# Side-chain changes in a minibinder against a PIN domain-containing protein

The target was a PIN domain-containing protein from Bacteroidota.

Target sequence: MGSRYLLDSNTVIDYVGELLPEPVAMTLDSMFNEELNISIVVYIEVLGFNGRIESMKRLQAFLDMGSIYYVNRIVALQTIAIRKKHKIKLPDAIIAATAMVHNFTLLTRNTSDFKKIEGLLIANPHEL

Starting binder: PLEELARIMRALRRGEVHRIVAVLLRNLLRELERNRGSASREELEEIIERYLSFIRIWIAYAEEKRREARR

All structures and effects on binding were computed, not measured.

## 1. Val23Ile

The binder carrying Val23Ile was predicted to bind far worse than the reference, the best design so far and here the starting binder. Val23, in the binder's second helix, had rested against target Asp29 and Phe32. The mutant had no reliable pose, so the contacts did not reveal why one extra methylene cost so much in this sequence.

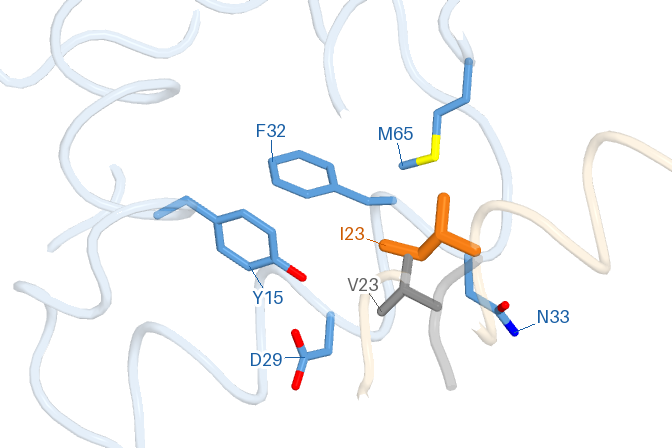
Val23Ile (old side chain gray, new orange) near target Asp29, Phe32 and Met65 (blue). The close-ups each come from a single predicted structure, whose polar contacts are dashed; only those that persist from model to model count as bonds in the text.

## 2. Arg26Glu + Trp58Ser

The predicted verdict on Arg26Glu + Trp58Ser was strongly detrimental. Binder Arg26 had lain against target Asn33, and Trp58, in the third helix, against target Val16 and Arg58. No dependable pose remained. Either reversing the charge near an acidic surface or removing the large indole could have been responsible.

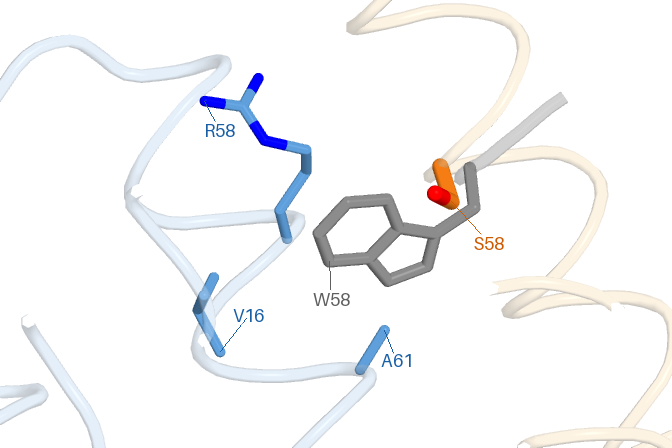
Trp58Ser, overlaid on the reference pose, with target Val16, Arg58 and Ala61.

## 3. Arg19Tyr

Under Arg19Tyr, predicted affinity fell steeply. Arg19, in the binder's second helix, had packed against target Asp29 and formed a salt bridge with it. Neutral tyrosine cannot supply that ion pair, which may explain why the mutant could not be placed with confidence.

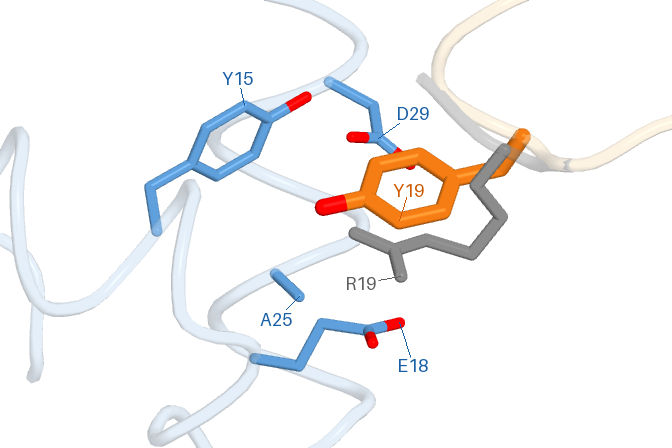
Arg19Tyr, overlaid on the reference pose, with target Tyr15, Glu18 and Asp29.

## 4. Tyr61Ile

With Tyr61Ile, the binder fell far short of the reference in modelled binding. Tyr61, in its third helix, had hydrogen-bonded to Glu18 in a target loop and leaned on target Arg58. Isoleucine offers neither a hydroxyl nor a flat ring, and either loss could account for the uncertain pose.

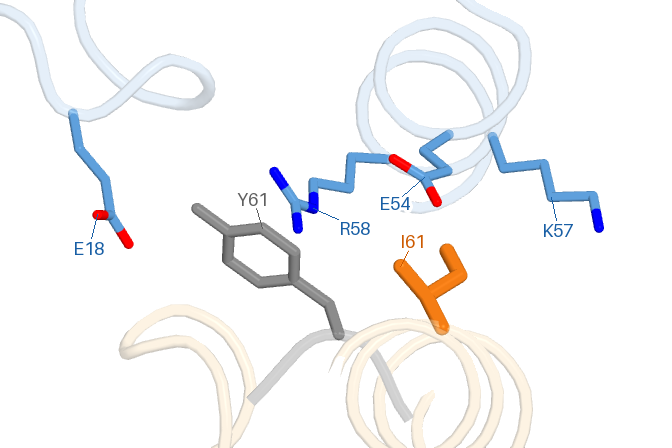
Tyr61Ile with target Glu18, Lys57 and Arg58.

## 5. Arg30Leu

Arg30Leu was computed to be highly detrimental. Binder Arg30 had hydrogen-bonded to the backbone of target Asn33 and formed a salt bridge with target Glu34. Leucine's side chain can do neither, and the lack of a settled pose suggested that this spot needed a polar partner.

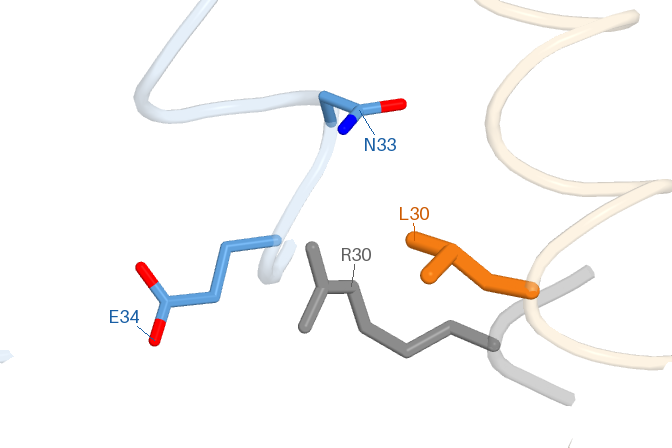
Arg30Leu with target Asn33 and Glu34.

## 6. Arg34Gln + Tyr61Phe

Under Arg34Gln + Tyr61Phe, expected affinity dropped sharply, leaving no trustworthy pose. Binder Arg34 had only grazed target Glu34. Phenylalanine kept the ring at binder position 61 but lacked the hydroxyl for bonding to target Glu18. That was a plausible cause, although the loss of Arg34's charge could not be excluded.

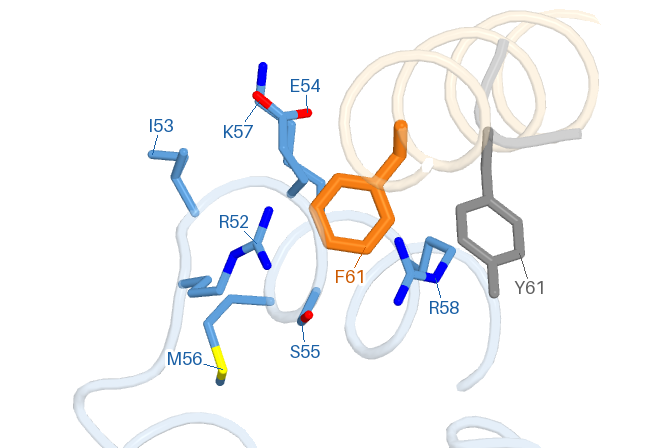
Tyr61Phe, overlaid on the reference pose, with target Glu54, Lys57 and Arg58.

## 7. Arg19Lys + Val23Ile + Tyr61Phe

The binder carrying Arg19Lys + Val23Ile + Tyr61Phe was predicted to underperform the reference badly. Lysine preserved the charge that had paired with target Asp29, but no convincing pose emerged. Because the other changes had both appeared in much weaker mutants, this said little about lysine itself.

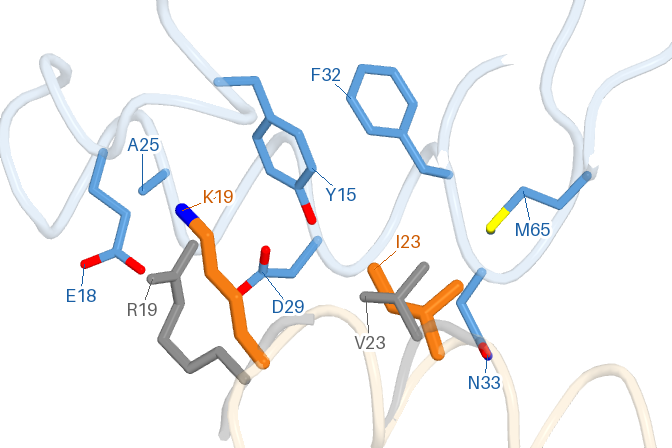
Val23Ile and Arg19Lys with target Tyr15, Asp29, Phe32 and Met65.

## 8. Pro1Met + Leu24Met + Arg71Gln

The predicted verdict on Pro1Met + Leu24Met + Arg71Gln was strongly beneficial, and this mutant became the reference. In the binder's second helix, Leu24 had touched target Met65, whereas Met24 also reached target Ala61. A flexible, unbranched chain may have fitted this nonpolar patch better. The terminal positions made no lasting target contact before or after, but none of the changes was tested alone, so the credit could not be assigned.

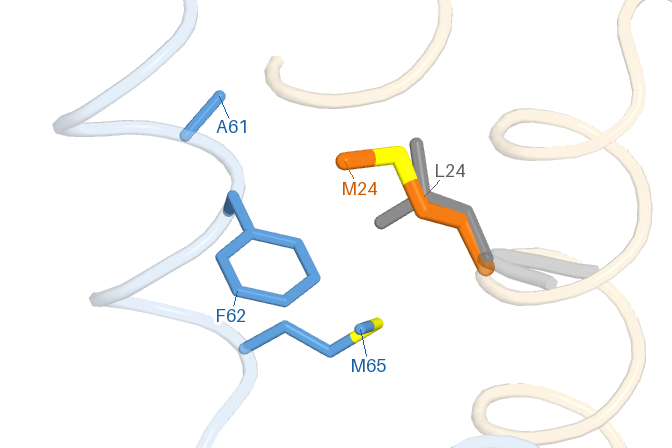
Leu24Met with target Ala61, Phe62 and Met65.

## 9. Arg26Leu

Under Arg26Leu, predicted affinity declined. Binder Leu26 lay against target Asn33 just as arginine had, so the contacts did not explain the drop. A positive charge may simply have suited the acidic neighborhood better.

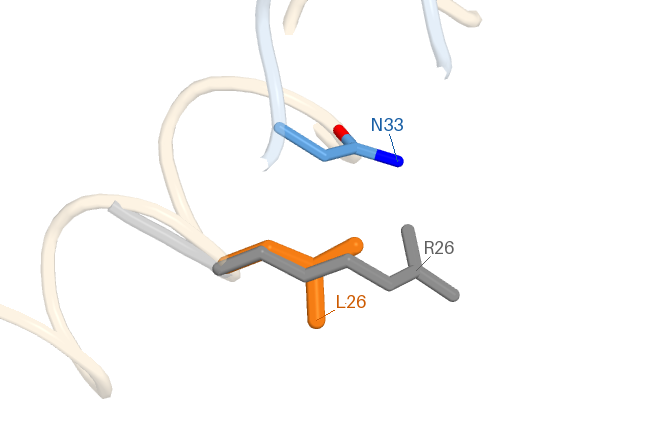
Arg26Leu with target Asn33.

## 10. Arg26Thr + Tyr51Val + Ile57Ala

With Arg26Thr + Tyr51Val + Ile57Ala, the binder trailed far behind the reference in computed binding and had no secure pose. Arg26 had touched target Asn33, while in the third helix Tyr51 had met target Met65 and Ile57 had met target Lys57 and Arg58. Every replacement was smaller, so packing was probably lost, though no single change could be blamed.

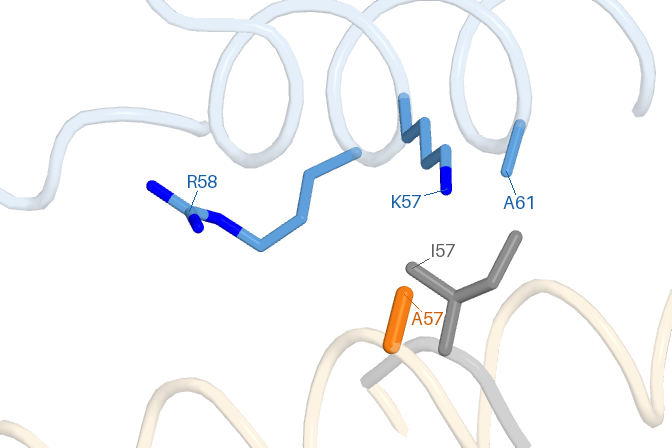
Ile57Ala with target Lys57, Arg58 and Ala61.

## 11. Val23Pro + Phe54Met

Val23Pro + Phe54Met was predicted to be severely detrimental, with no reliable pose. Proline lacks a backbone amide hydrogen and may have distorted the binder's second helix beside target Asp29 and Phe32. Methionine also replaced the ring that had covered target Ala61, Asp64 and Met65. The effects could not be separated.

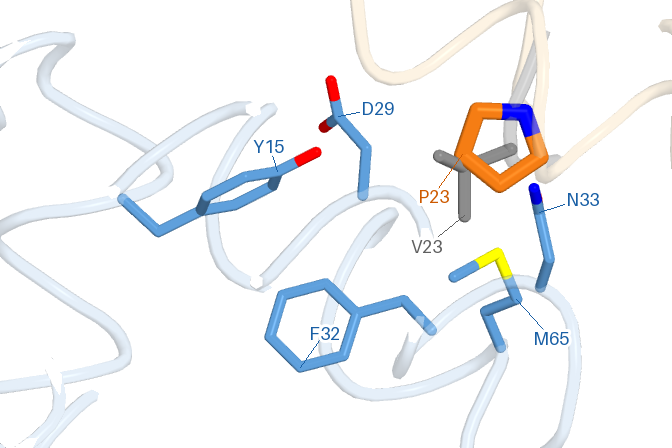
Val23Pro with target Asp29, Phe32 and Met65.

## 12. Phe54Trp

Under Phe54Trp, predicted affinity rose, and the change was kept in the reference. Trp54, in the binder's third helix, touched the same target residues as phenylalanine had: Ala61, Asp64 and Met65. With no new partner to explain the gain, the broader indole may have covered this helical surface more fully.

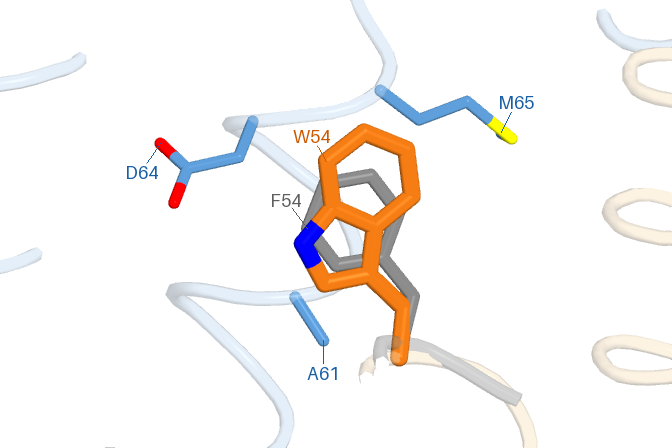
Phe54Trp with target Ala61, Asp64 and Met65.

## 13. Arg19Glu + Ile20Met + Arg30Asn

The binder carrying Arg19Glu + Ile20Met + Arg30Asn was expected to bind far more weakly than the reference, and its pose was uncertain. Glu19 would likely repel target Asp29, Arg19's former partner. Asparagine may have been too short to replace Arg30's hydrogen bonds to the backbone of target Asn33 and Glu34. Binder Ile20 had rested on target Tyr15, and methionine's effect there remained unknown.

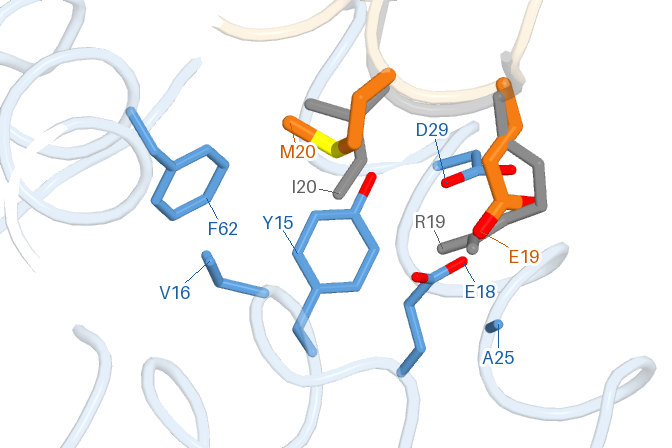
Ile20Met and Arg19Glu, overlaid on the reference pose, with target Tyr15, Val16 and Asp29.

## 14. Arg19Gln + Asn27Leu

The computed verdict on Arg19Gln + Asn27Leu was strongly detrimental. Binder Gln19 merely brushed target Asp29, without a salt bridge. In the same helix, Leu27 kept contact with target Met65 and reached Glu35 and Leu36, but lost asparagine's hydrogen bond to the target Phe32 backbone. Binder Arg30 also lost its bond to the target Glu34 backbone. The added packing apparently could not offset these polar losses.

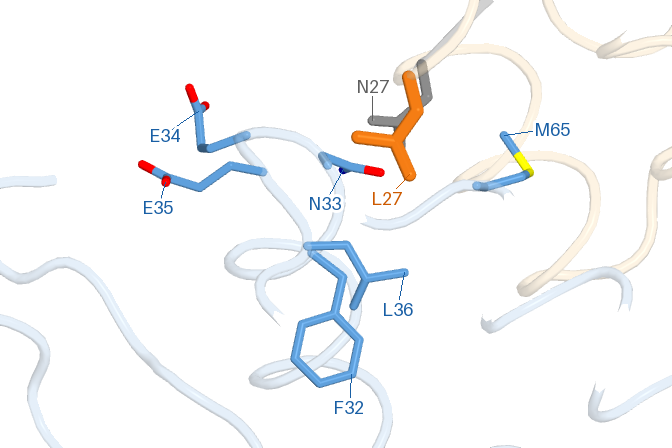
Asn27Leu with target Phe32, Glu35, Leu36 and Met65.

## 15. Ile20Met + Tyr61Leu

Under Ile20Met + Tyr61Leu, modelled affinity plunged and no clear pose was found. Binder Ile20 had touched target Tyr15, while Tyr61 had lain against target Glu18 and Arg58 and hydrogen-bonded to Glu18. The result fitted a need for tyrosine's hydroxyl, although Met20 could have contributed.

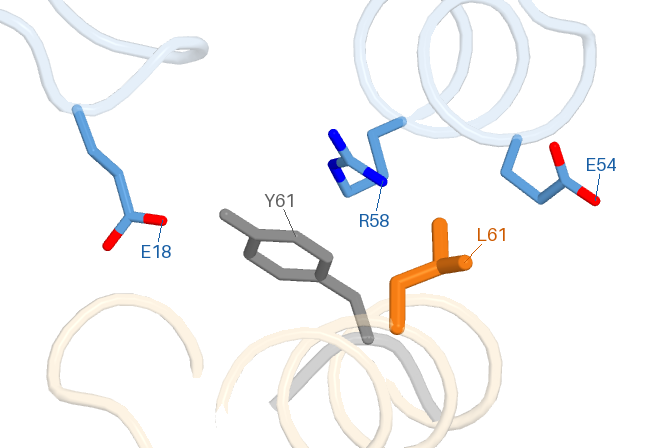
Tyr61Leu, overlaid on the reference pose, with target Glu18, Glu54 and Arg58.

## 16. Val23Ile + Asn27His

The binder carrying Val23Ile + Asn27His was predicted to outperform the reference, and replaced it. Ile23 stayed on target Phe32 but exchanged Asp29 for Met65. His27 preserved the hydrogen bond to the target Phe32 backbone and the contact with Met65, and added packing on Glu35.

Elsewhere, binder Arg19 gained a salt bridge with target Glu22, and Ile20 reached target Val16 and Phe62. Binder Arg30 stopped packing on target Glu34, and Tyr51 left target Met65.

Val23Ile alone had sharply lowered predicted binding in the starting binder. Here it accompanied His27, Met24 and Trp54, so its effect probably depended on its neighbors, and neither new change could be credited alone.

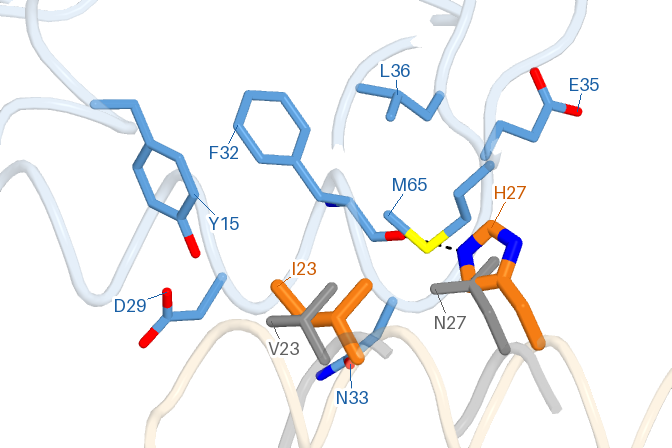
Val23Ile and Asn27His with target Phe32, Glu35 and Met65.

## What the predictions favored

The best design carried Pro1Met + Val23Ile + Leu24Met + Asn27His + Phe54Trp + Arg71Gln. It had a confidently modelled interface and was predicted to bind far better than the starting binder.

Final binder: MLEELARIMRALRRGEVHRIVAIMLRHLLRELERNRGSASREELEEIIERYLSWIRIWIAYAEEKRREARQ

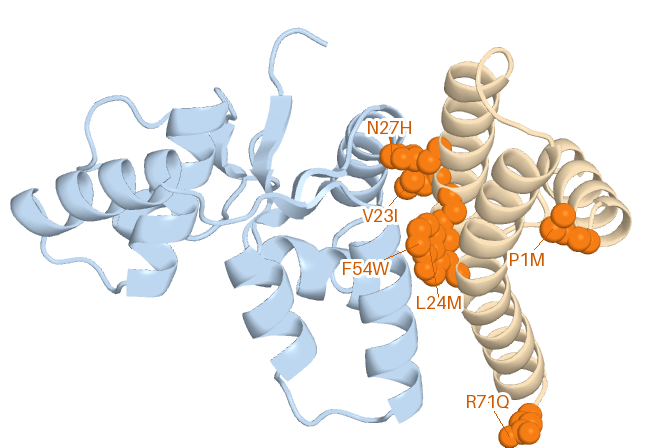
The final complex, with the target pale blue, the binder pale orange and the changed side chains as orange spheres.

The predictions favored a nonpolar core around target Phe32, Ala61 and Met65, supplied by binder Ile23, Met24 and Trp54. Of these changes, only the larger ring at 54 was shown to help alone. Binder Ile20, Ile57 and Trp58 extended the packing across target Tyr15, Val16, Phe62, Lys57 and Arg58, though none was varied singly.

Around this core, the target's acidic groups and backbone called for polar partners. The favored binder had arginine at 19 for target Glu22 and Asp29, arginine at 26 and 30 near target Asn33 and Glu34, and a hydrogen-bond donor at 27 for the target Phe32 backbone. Binder Tyr61 bonded to target Glu18, supported by the binder's untested His18 and Lys65.

The predictions argued against replacing Arg19, Arg26, Arg30 or Tyr61 with hydrophobic residues. Less directly, they disfavored acidic residues at 19 or 26, smaller packing side chains, and proline within the second helix.